Engineer: Our nanobody covers a patch of helices, loops and a strand on a secreted protein from Pseudonocardiaceae.

The target sequence is MTIAKELSGRAKAMLRAVAAGRGELSGGREPDLYVDGLPCCDQMVTHDLVRAGLLRARRAVGLDERSDAELTDAGRAAIA

The starting nanobody is EVQLVESGGGLVQAGGSLRLSCVASGIDVSSHILAWYRQPPGNERDWVATIYGEATSYADSVKGRFTVSRDNAKNTLYLQMNSLEPEDTATYYCWDYFDNIWGQGTLVTVSS

Predicted complex (target, then binder):
């Protein structure tokens, strides 16, 4: 029996928080997600979502700065 | 034993077009989150495009010039690259989010 792979509930919740305007991403090649100003507890999920092109920063910023986060069209589809 | 195999790379003049293919085995491309990346010479891999279901997303640098698509019958992902620029020179990879599997890459060289 093969277990079907799906986007995790945590990943969907993080994407939904960003869709609601509550997310910020730090700069650099491994951005961290902040929700309501607080760092998410599982930044490996953040890095995976950014790598997948579901989640991105609205503008480029330095490592010690944060940009509003946004979903790509594929990211919006993943939570539809 | 998920495998992704890219092909279609080559030498093309600026302004030209090229279509890359990524043939998948061990997964159903219609149900996966799949992406194209590229690695310019001497640089890190950069995200290019993602496809999931009917939704597609693109990096700003390629939007309007590149189109990602798939052919479910052939279990193949495509990247149509138009209006190529020398800055598009890179090794192009496909990537499967769920399995965290990369292809071997296909080199695209755009000459001016």
């Amino acid at each position: 029996m093969t277990i079907a792979k799906e986007l995790s509930g945590r990943a969907k919740a993080m994407l939904r928080a960003v869709a609601a305007g509550r997310g910020e991403l730090s700069g650099g090649r491994e951005p961290d997600l902040y929700v309501d100003g607080l760092p998410c507890c599982d930044q490996m999920v953040t890095h995976d979502l950014v790598r997948a092109g579901l989640l991105r920063a609205r503008r480029a910023v330095g490592l010690d700065e944060r940009s509003d986060a946004e979903l790509t069209d594929a990211g919006r589809a993943a939570i539809a | 034993e998920v495998q992704l195999v890219e092909s279609g790379g080559g030498l093309v003049q600026a302004g030209g077009s090229l279509r890359l293919s990524c043939v998948a085995s061990g997964i159903d491309v219609s149900s996966h989150i799949l992406a194209w990346y590229r690695q310019p010479p001497g640089n890190e891999r950069d995200w290019v495009a993602t496809i999931y279901g009917e939704a597609t997303s693109y990096a700003d640098s390629v939007k309007g010039r590149f189109t990602v698509s798939r052919d479910n019958a052939k279990n193949t992902l495509y990247l149509q690259m138009n209006s190529l620029e020398p800055e598009d020179t890179a090794t192009y990879y496909c990537w499967d989010y769920f399995d965290n599997i990369w292809g071997q890459g296909t080199l695209v060289t755009v000459s001016s």

Analyst: Numbering is sequential along each chain, without antibody conventions. Every structure and binding effect here is a computed prediction, not a measurement.

Engineer: What happens with T to V at position 50 and Y to T at 97?

Analyst: Binder T50 hydrogen-bonds to target A52's backbone and touches A74, while binder Y97 rests against target L7, D48 and A52. The pair is predicted to weaken binding greatly, leaving no reliable pose. Losing a hydroxyl at 50 or a ring at 97 could be responsible.

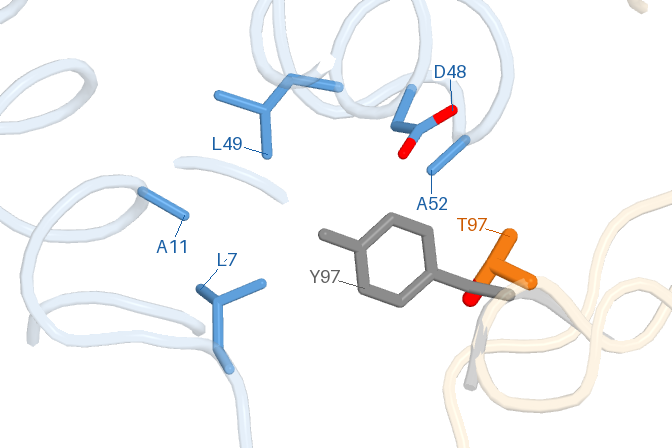
Y to T at 97 (old side chain gray, new orange), overlaid on the parent's pose near target L7, D48 and A52 (blue). Dashes in these pictures mark polar contacts in a single prediction; only those that persist from model to model count as bonds in the text.

Engineer: And G to K at 53 with A to G at 55?

Analyst: Both are in CDR2, where 53 has no lasting contact and 55 grazes target D73, A74 and A77. The modelled interface improves, making this the parent sequence. The lysine lies against target A77, and binder T56 gains a backbone hydrogen bond to target A74, though binder E44 loses its salt bridge to target R29. Glycine's flexibility may help the loop settle.

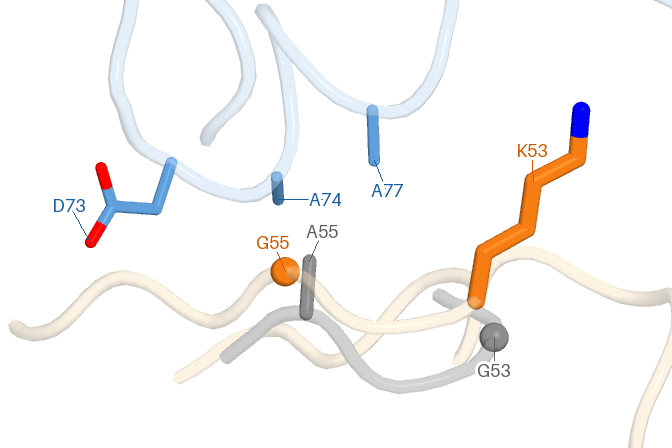
G to K at 53 and A to G at 55, with target D73, A74 and A77.

Engineer: What about I to L at 33 and E to R at 54?

Analyst: The isoleucine touches target L7 and L54; the glutamate only brushes A77. Predicted binding is about unchanged, so the parent stays. Leucine trades target L7 for A52, a similar hydrophobic contact, and arginine remains peripheral.

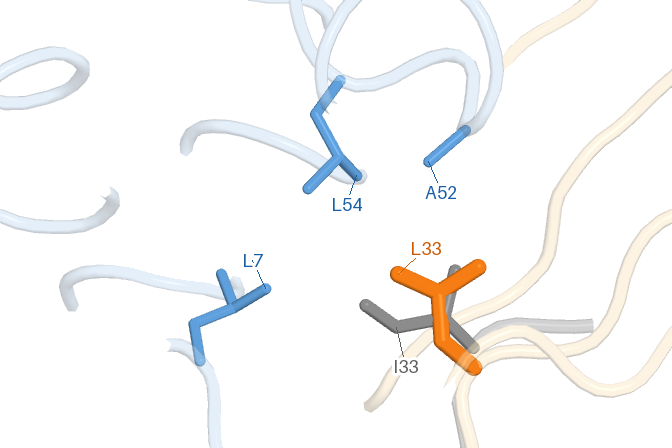
I to L at 33, with target L7, A52 and L54.

Engineer: S to E at 57 with Y to V at 97?

Analyst: The serine bonds to target G53's backbone and touches T72; the tyrosine covers target L7, D48 and A52. This is predicted to destabilize the complex severely, with no dependable pose. Glutamate may be too large, or valine too small.

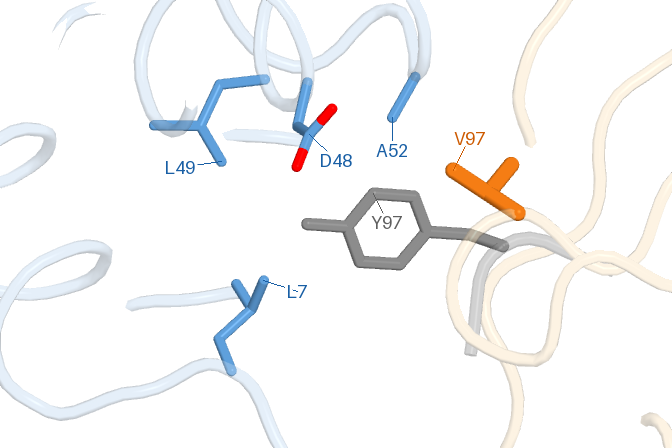
Y to V at 97, overlaid on the parent's pose near target L7, D48 and A52.

Engineer: How about S to R at 57 with Y to F at 97?

Analyst: The same contacts are at stake. The design is predicted to bind far more weakly, and its placement is uncertain. Phenylalanine keeps the ring, so bulky arginine is the likelier cause, though this pair cannot establish that.

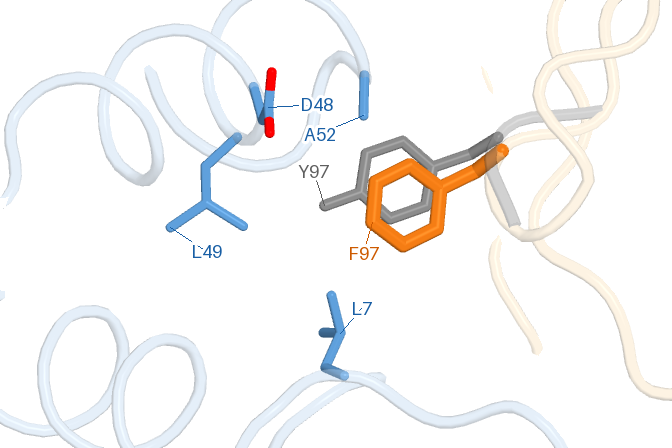
Y to F at 97, overlaid on the parent's pose near target L7, D48 and A52.

Engineer: G to I at 55 and D to W at 99?

Analyst: The glycine skims target D73, A74 and A77, and the aspartate forms a salt bridge with target K5. The modelled interface deteriorates sharply. Isoleucine presses on target D73 and A77, and tryptophan touches K5 without pairing its charge. Binder T56 and S57 lose hydrogen bonds, suggesting that the added bulk displaces CDR2.

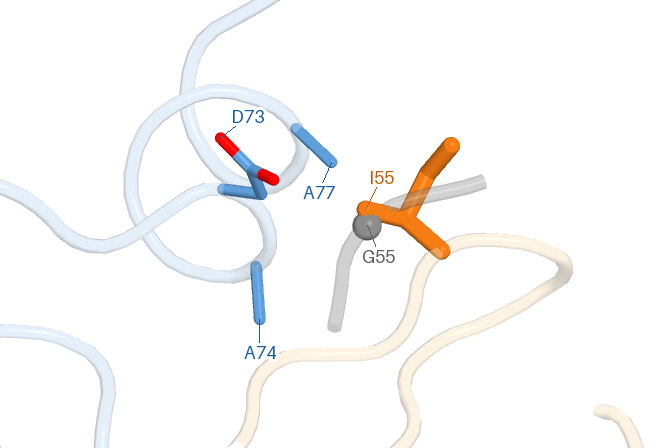
G to I at 55, with target D73, A74 and A77.

Engineer: E to G at 54 with Y to Q at 97?

Analyst: Position 54 hardly reaches target A77, whereas 97 sits against L7, D48 and A52. These changes are predicted to diminish binding drastically, and no clear pose emerges. Polar glutamine probably substitutes poorly for a ring, although glycine could also loosen CDR2.

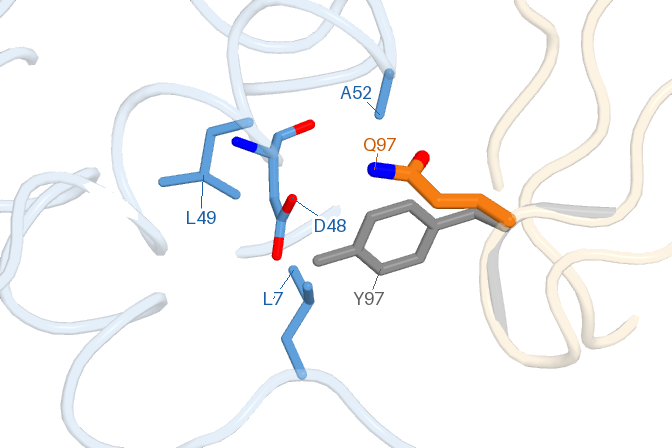
Y to Q at 97, overlaid on the parent's pose near target L7, D48 and A52.

Engineer: T to Q at 50 and T to K at 56?

Analyst: Binder T50 touches target A52 and bonds to its backbone; binder T56 bonds backbone to backbone with target A74. Predicted binding weakens greatly, without a trustworthy pose. Glutamine may be too long for threonine's bond, though the lysine could contribute.

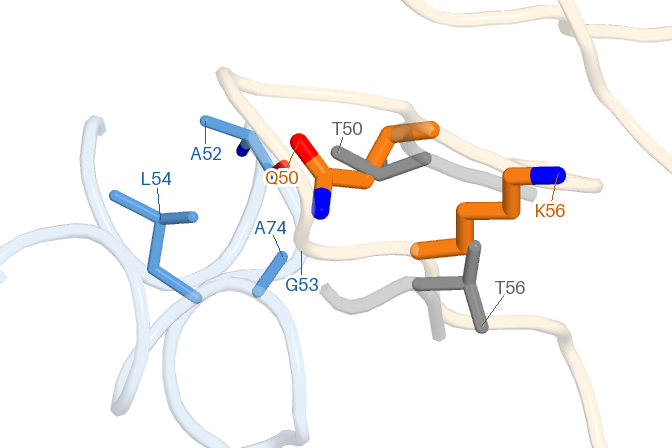
T to Q at 50 and T to K at 56, with target A52 and A74.

Engineer: And T to I at 50 with T to D at 56?

Analyst: Those threonines hold target A52 and A74 as before. The complex is predicted to be strongly destabilized, with no settled arrangement. Isoleucine lacks the hydroxyl, and aspartate might repel nearby target D73.

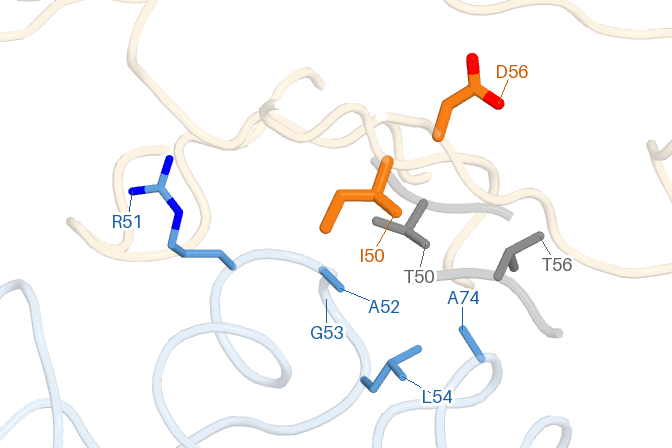
T to I at 50 and T to D at 56, with target A52 and A74.

Engineer: S to A at 57 with Y to F at 97?

Analyst: The serine contacts target G53 and T72, the tyrosine target L7, D48 and A52. This design is predicted to bind more tightly and becomes the parent. Alanine keeps the T72 contact and phenylalanine keeps the tyrosine's partners. Binder T56 and Y58 gain backbone hydrogen bonds with target D73 and R56, respectively. Neither lost hydroxyl seems necessary, which points to arginine at 57 as the earlier problem.

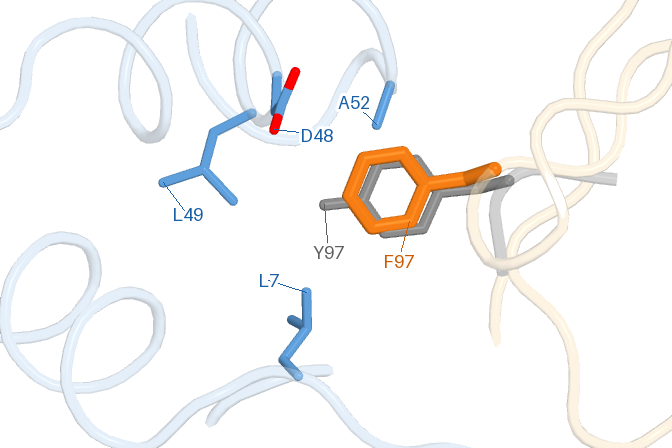
Y to F at 97, with target L7, D48 and A52.

Engineer: T to W at 50 and Y to L at 52?

Analyst: The threonine bonds to target A52's backbone, and the tyrosine leans on target A78. The modelled interface deteriorates badly, leaving the pose unresolved. Tryptophan probably crowds the site, and leucine may not reach as far as tyrosine.

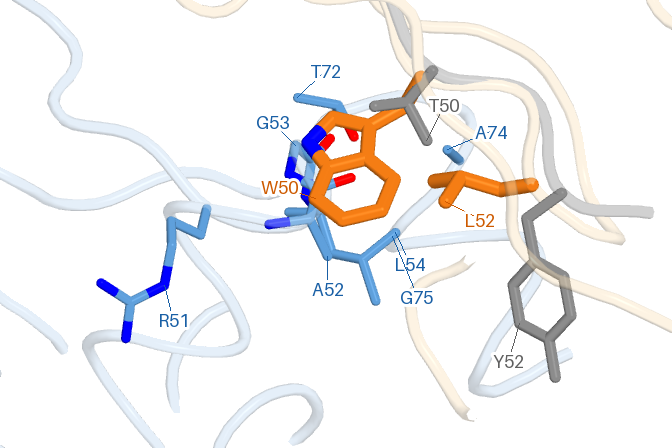
T to W at 50 and Y to L at 52, overlaid on the parent's pose near target A52, T72 and A74.

Engineer: G to R at 26 with G to A at 55?

Analyst: The first glycine grazes target T2, the second D73, A74 and A77. The combination is predicted to diminish binding. Arginine finds no stable partner, while alanine presses on target D73 and binder T56 loses its bonds to target D73 and A74. Even a methyl group may push this turn away.

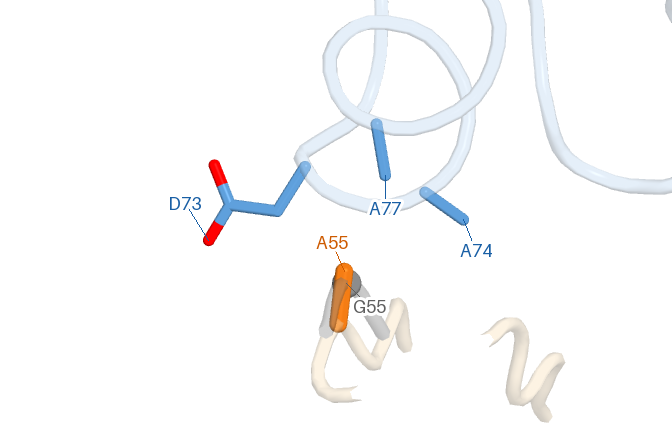
G to A at 55, with target D73, A74 and A77.

Engineer: What about S to R at 30, S to T at 31, I to L at 33 and Y to E at 58?

Analyst: Position 30 has no regular partner, 31 brushes target K5, 33 touches L7 and L54, and 58's backbone bonds to R56. Together they are predicted to strengthen binding, giving a new parent.

Arginine hydrogen-bonds to target T2, while threonine lies along T2, I3 and A4 and bonds to K5's backbone. Leucine touches target A52 and L54, and glutamate keeps the R56 bond. Binder H32 and Y52 also engage target K5, although binder D99 loses its salt bridge there. CDR1's grip on the target's N-terminal loop plausibly explains the gain, but no single change is isolated.

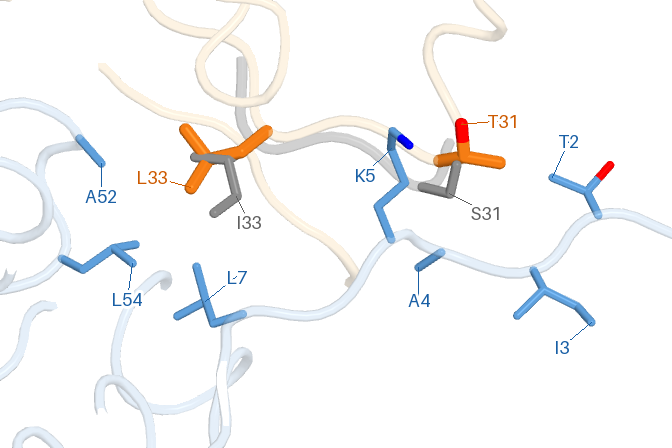
S to T at 31 and I to L at 33, with target T2 through K5, A52 and L54.

Engineer: Y to L at 52, A to N at 57, E to R at 58 and F to L at 98?

Analyst: In order, these touch target K5 and A78; T72; R56; and K5, E6 and L7. The set is predicted to weaken binding dramatically, with no credible pose. Lost rings, crowding at 57 or repulsion from target R56 could each contribute.

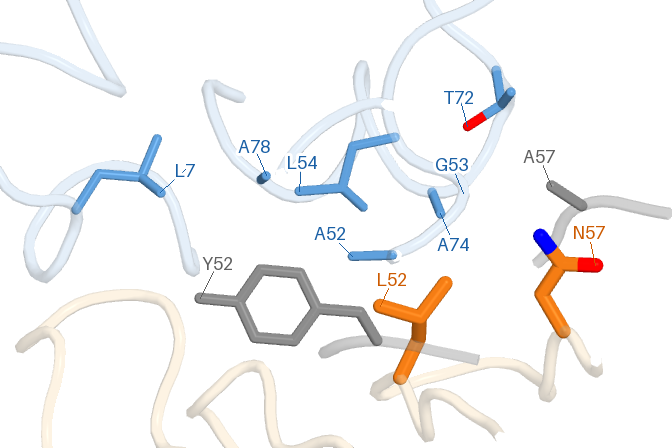
Y to L at 52 and A to N at 57, with target T72, A74 and A78.

Engineer: T to M at 50 and F to Y at 98?

Analyst: The threonine holds target A52; the phenylalanine covers target K5, E6 and L7. Much weaker binding is predicted, and the pose is doubtful. Methionine cannot replace threonine's hydrogen bond, though tyrosine's added hydroxyl may also interfere.

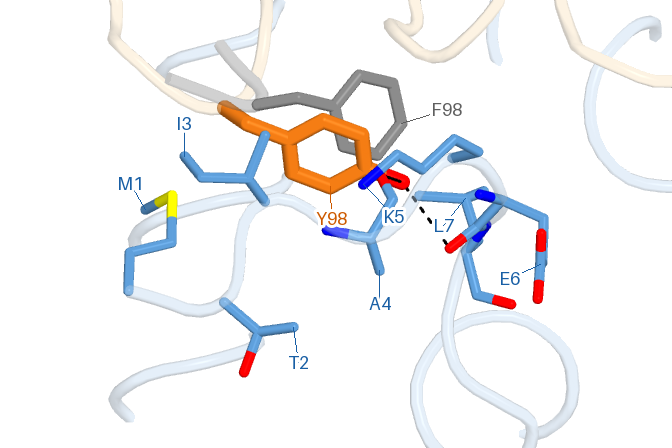
F to Y at 98, with target K5, E6 and L7.

Engineer: R to S at 30 with K to G at 53?

Analyst: The arginine bonds to target T2, while the lysine touches A4 and A77 and forms a salt bridge with E6. Reverting both is predicted to destabilize the complex. Serine only grazes target T2 and glycine A4, so at least one long side chain probably helps hold the N-terminal loop.

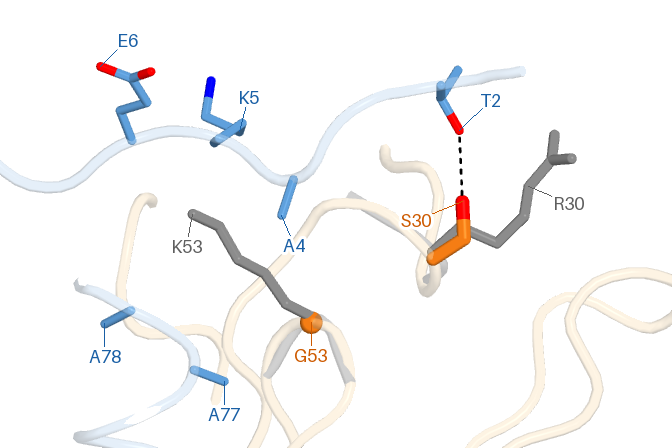
R to S at 30 and K to G at 53, with target T2, A4, E6 and A77.

Engineer: Which design is best overall?

Analyst: The one carrying R30, T31, L33, K53, G55, A57, E58 and F97. It has a confidently modelled interface and is predicted to bind far more tightly than the start.

Its sequence is EVQLVESGGGLVQAGGSLRLSCVASGIDVRTHLLAWYRQPPGNERDWVATIYKEGTAEADSVKGRFTVSRDNAKNTLYLQMNSLEPEDTATYYCWDFFDNIWGQGTLVTVSS

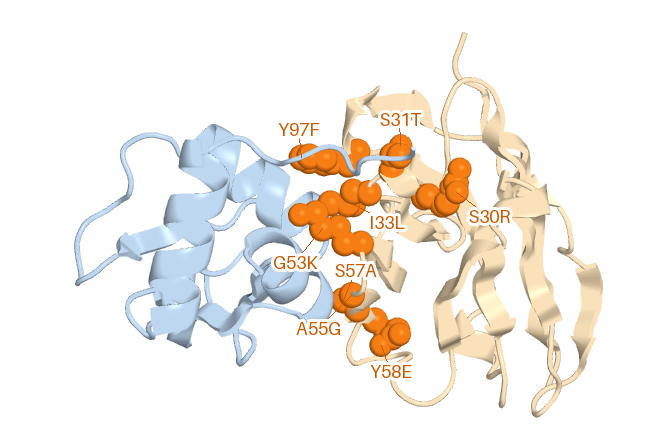
The final complex, with the target pale blue, the binder pale orange and changed side chains as orange spheres.

Engineer: What does this target want from a binder?

Analyst: The predictions favor aromatic binder residues at 95, 97 and 98 over target R51, A52 and L7, with threonine at 50 bonding to target A52's backbone. Binder R30, T31, Y52 and K53 hold the target's N-terminal loop. Acidic framework residues at 44, 46 and 60 pair with target R29 and R56.

They also favor glycine at 55 and a small residue at 57, near target T72 through A74. Avoid bulk there, losing the ring at 97, or replacing binder T50, bearing in mind that these changes always come with others, so individual blame remains an inference.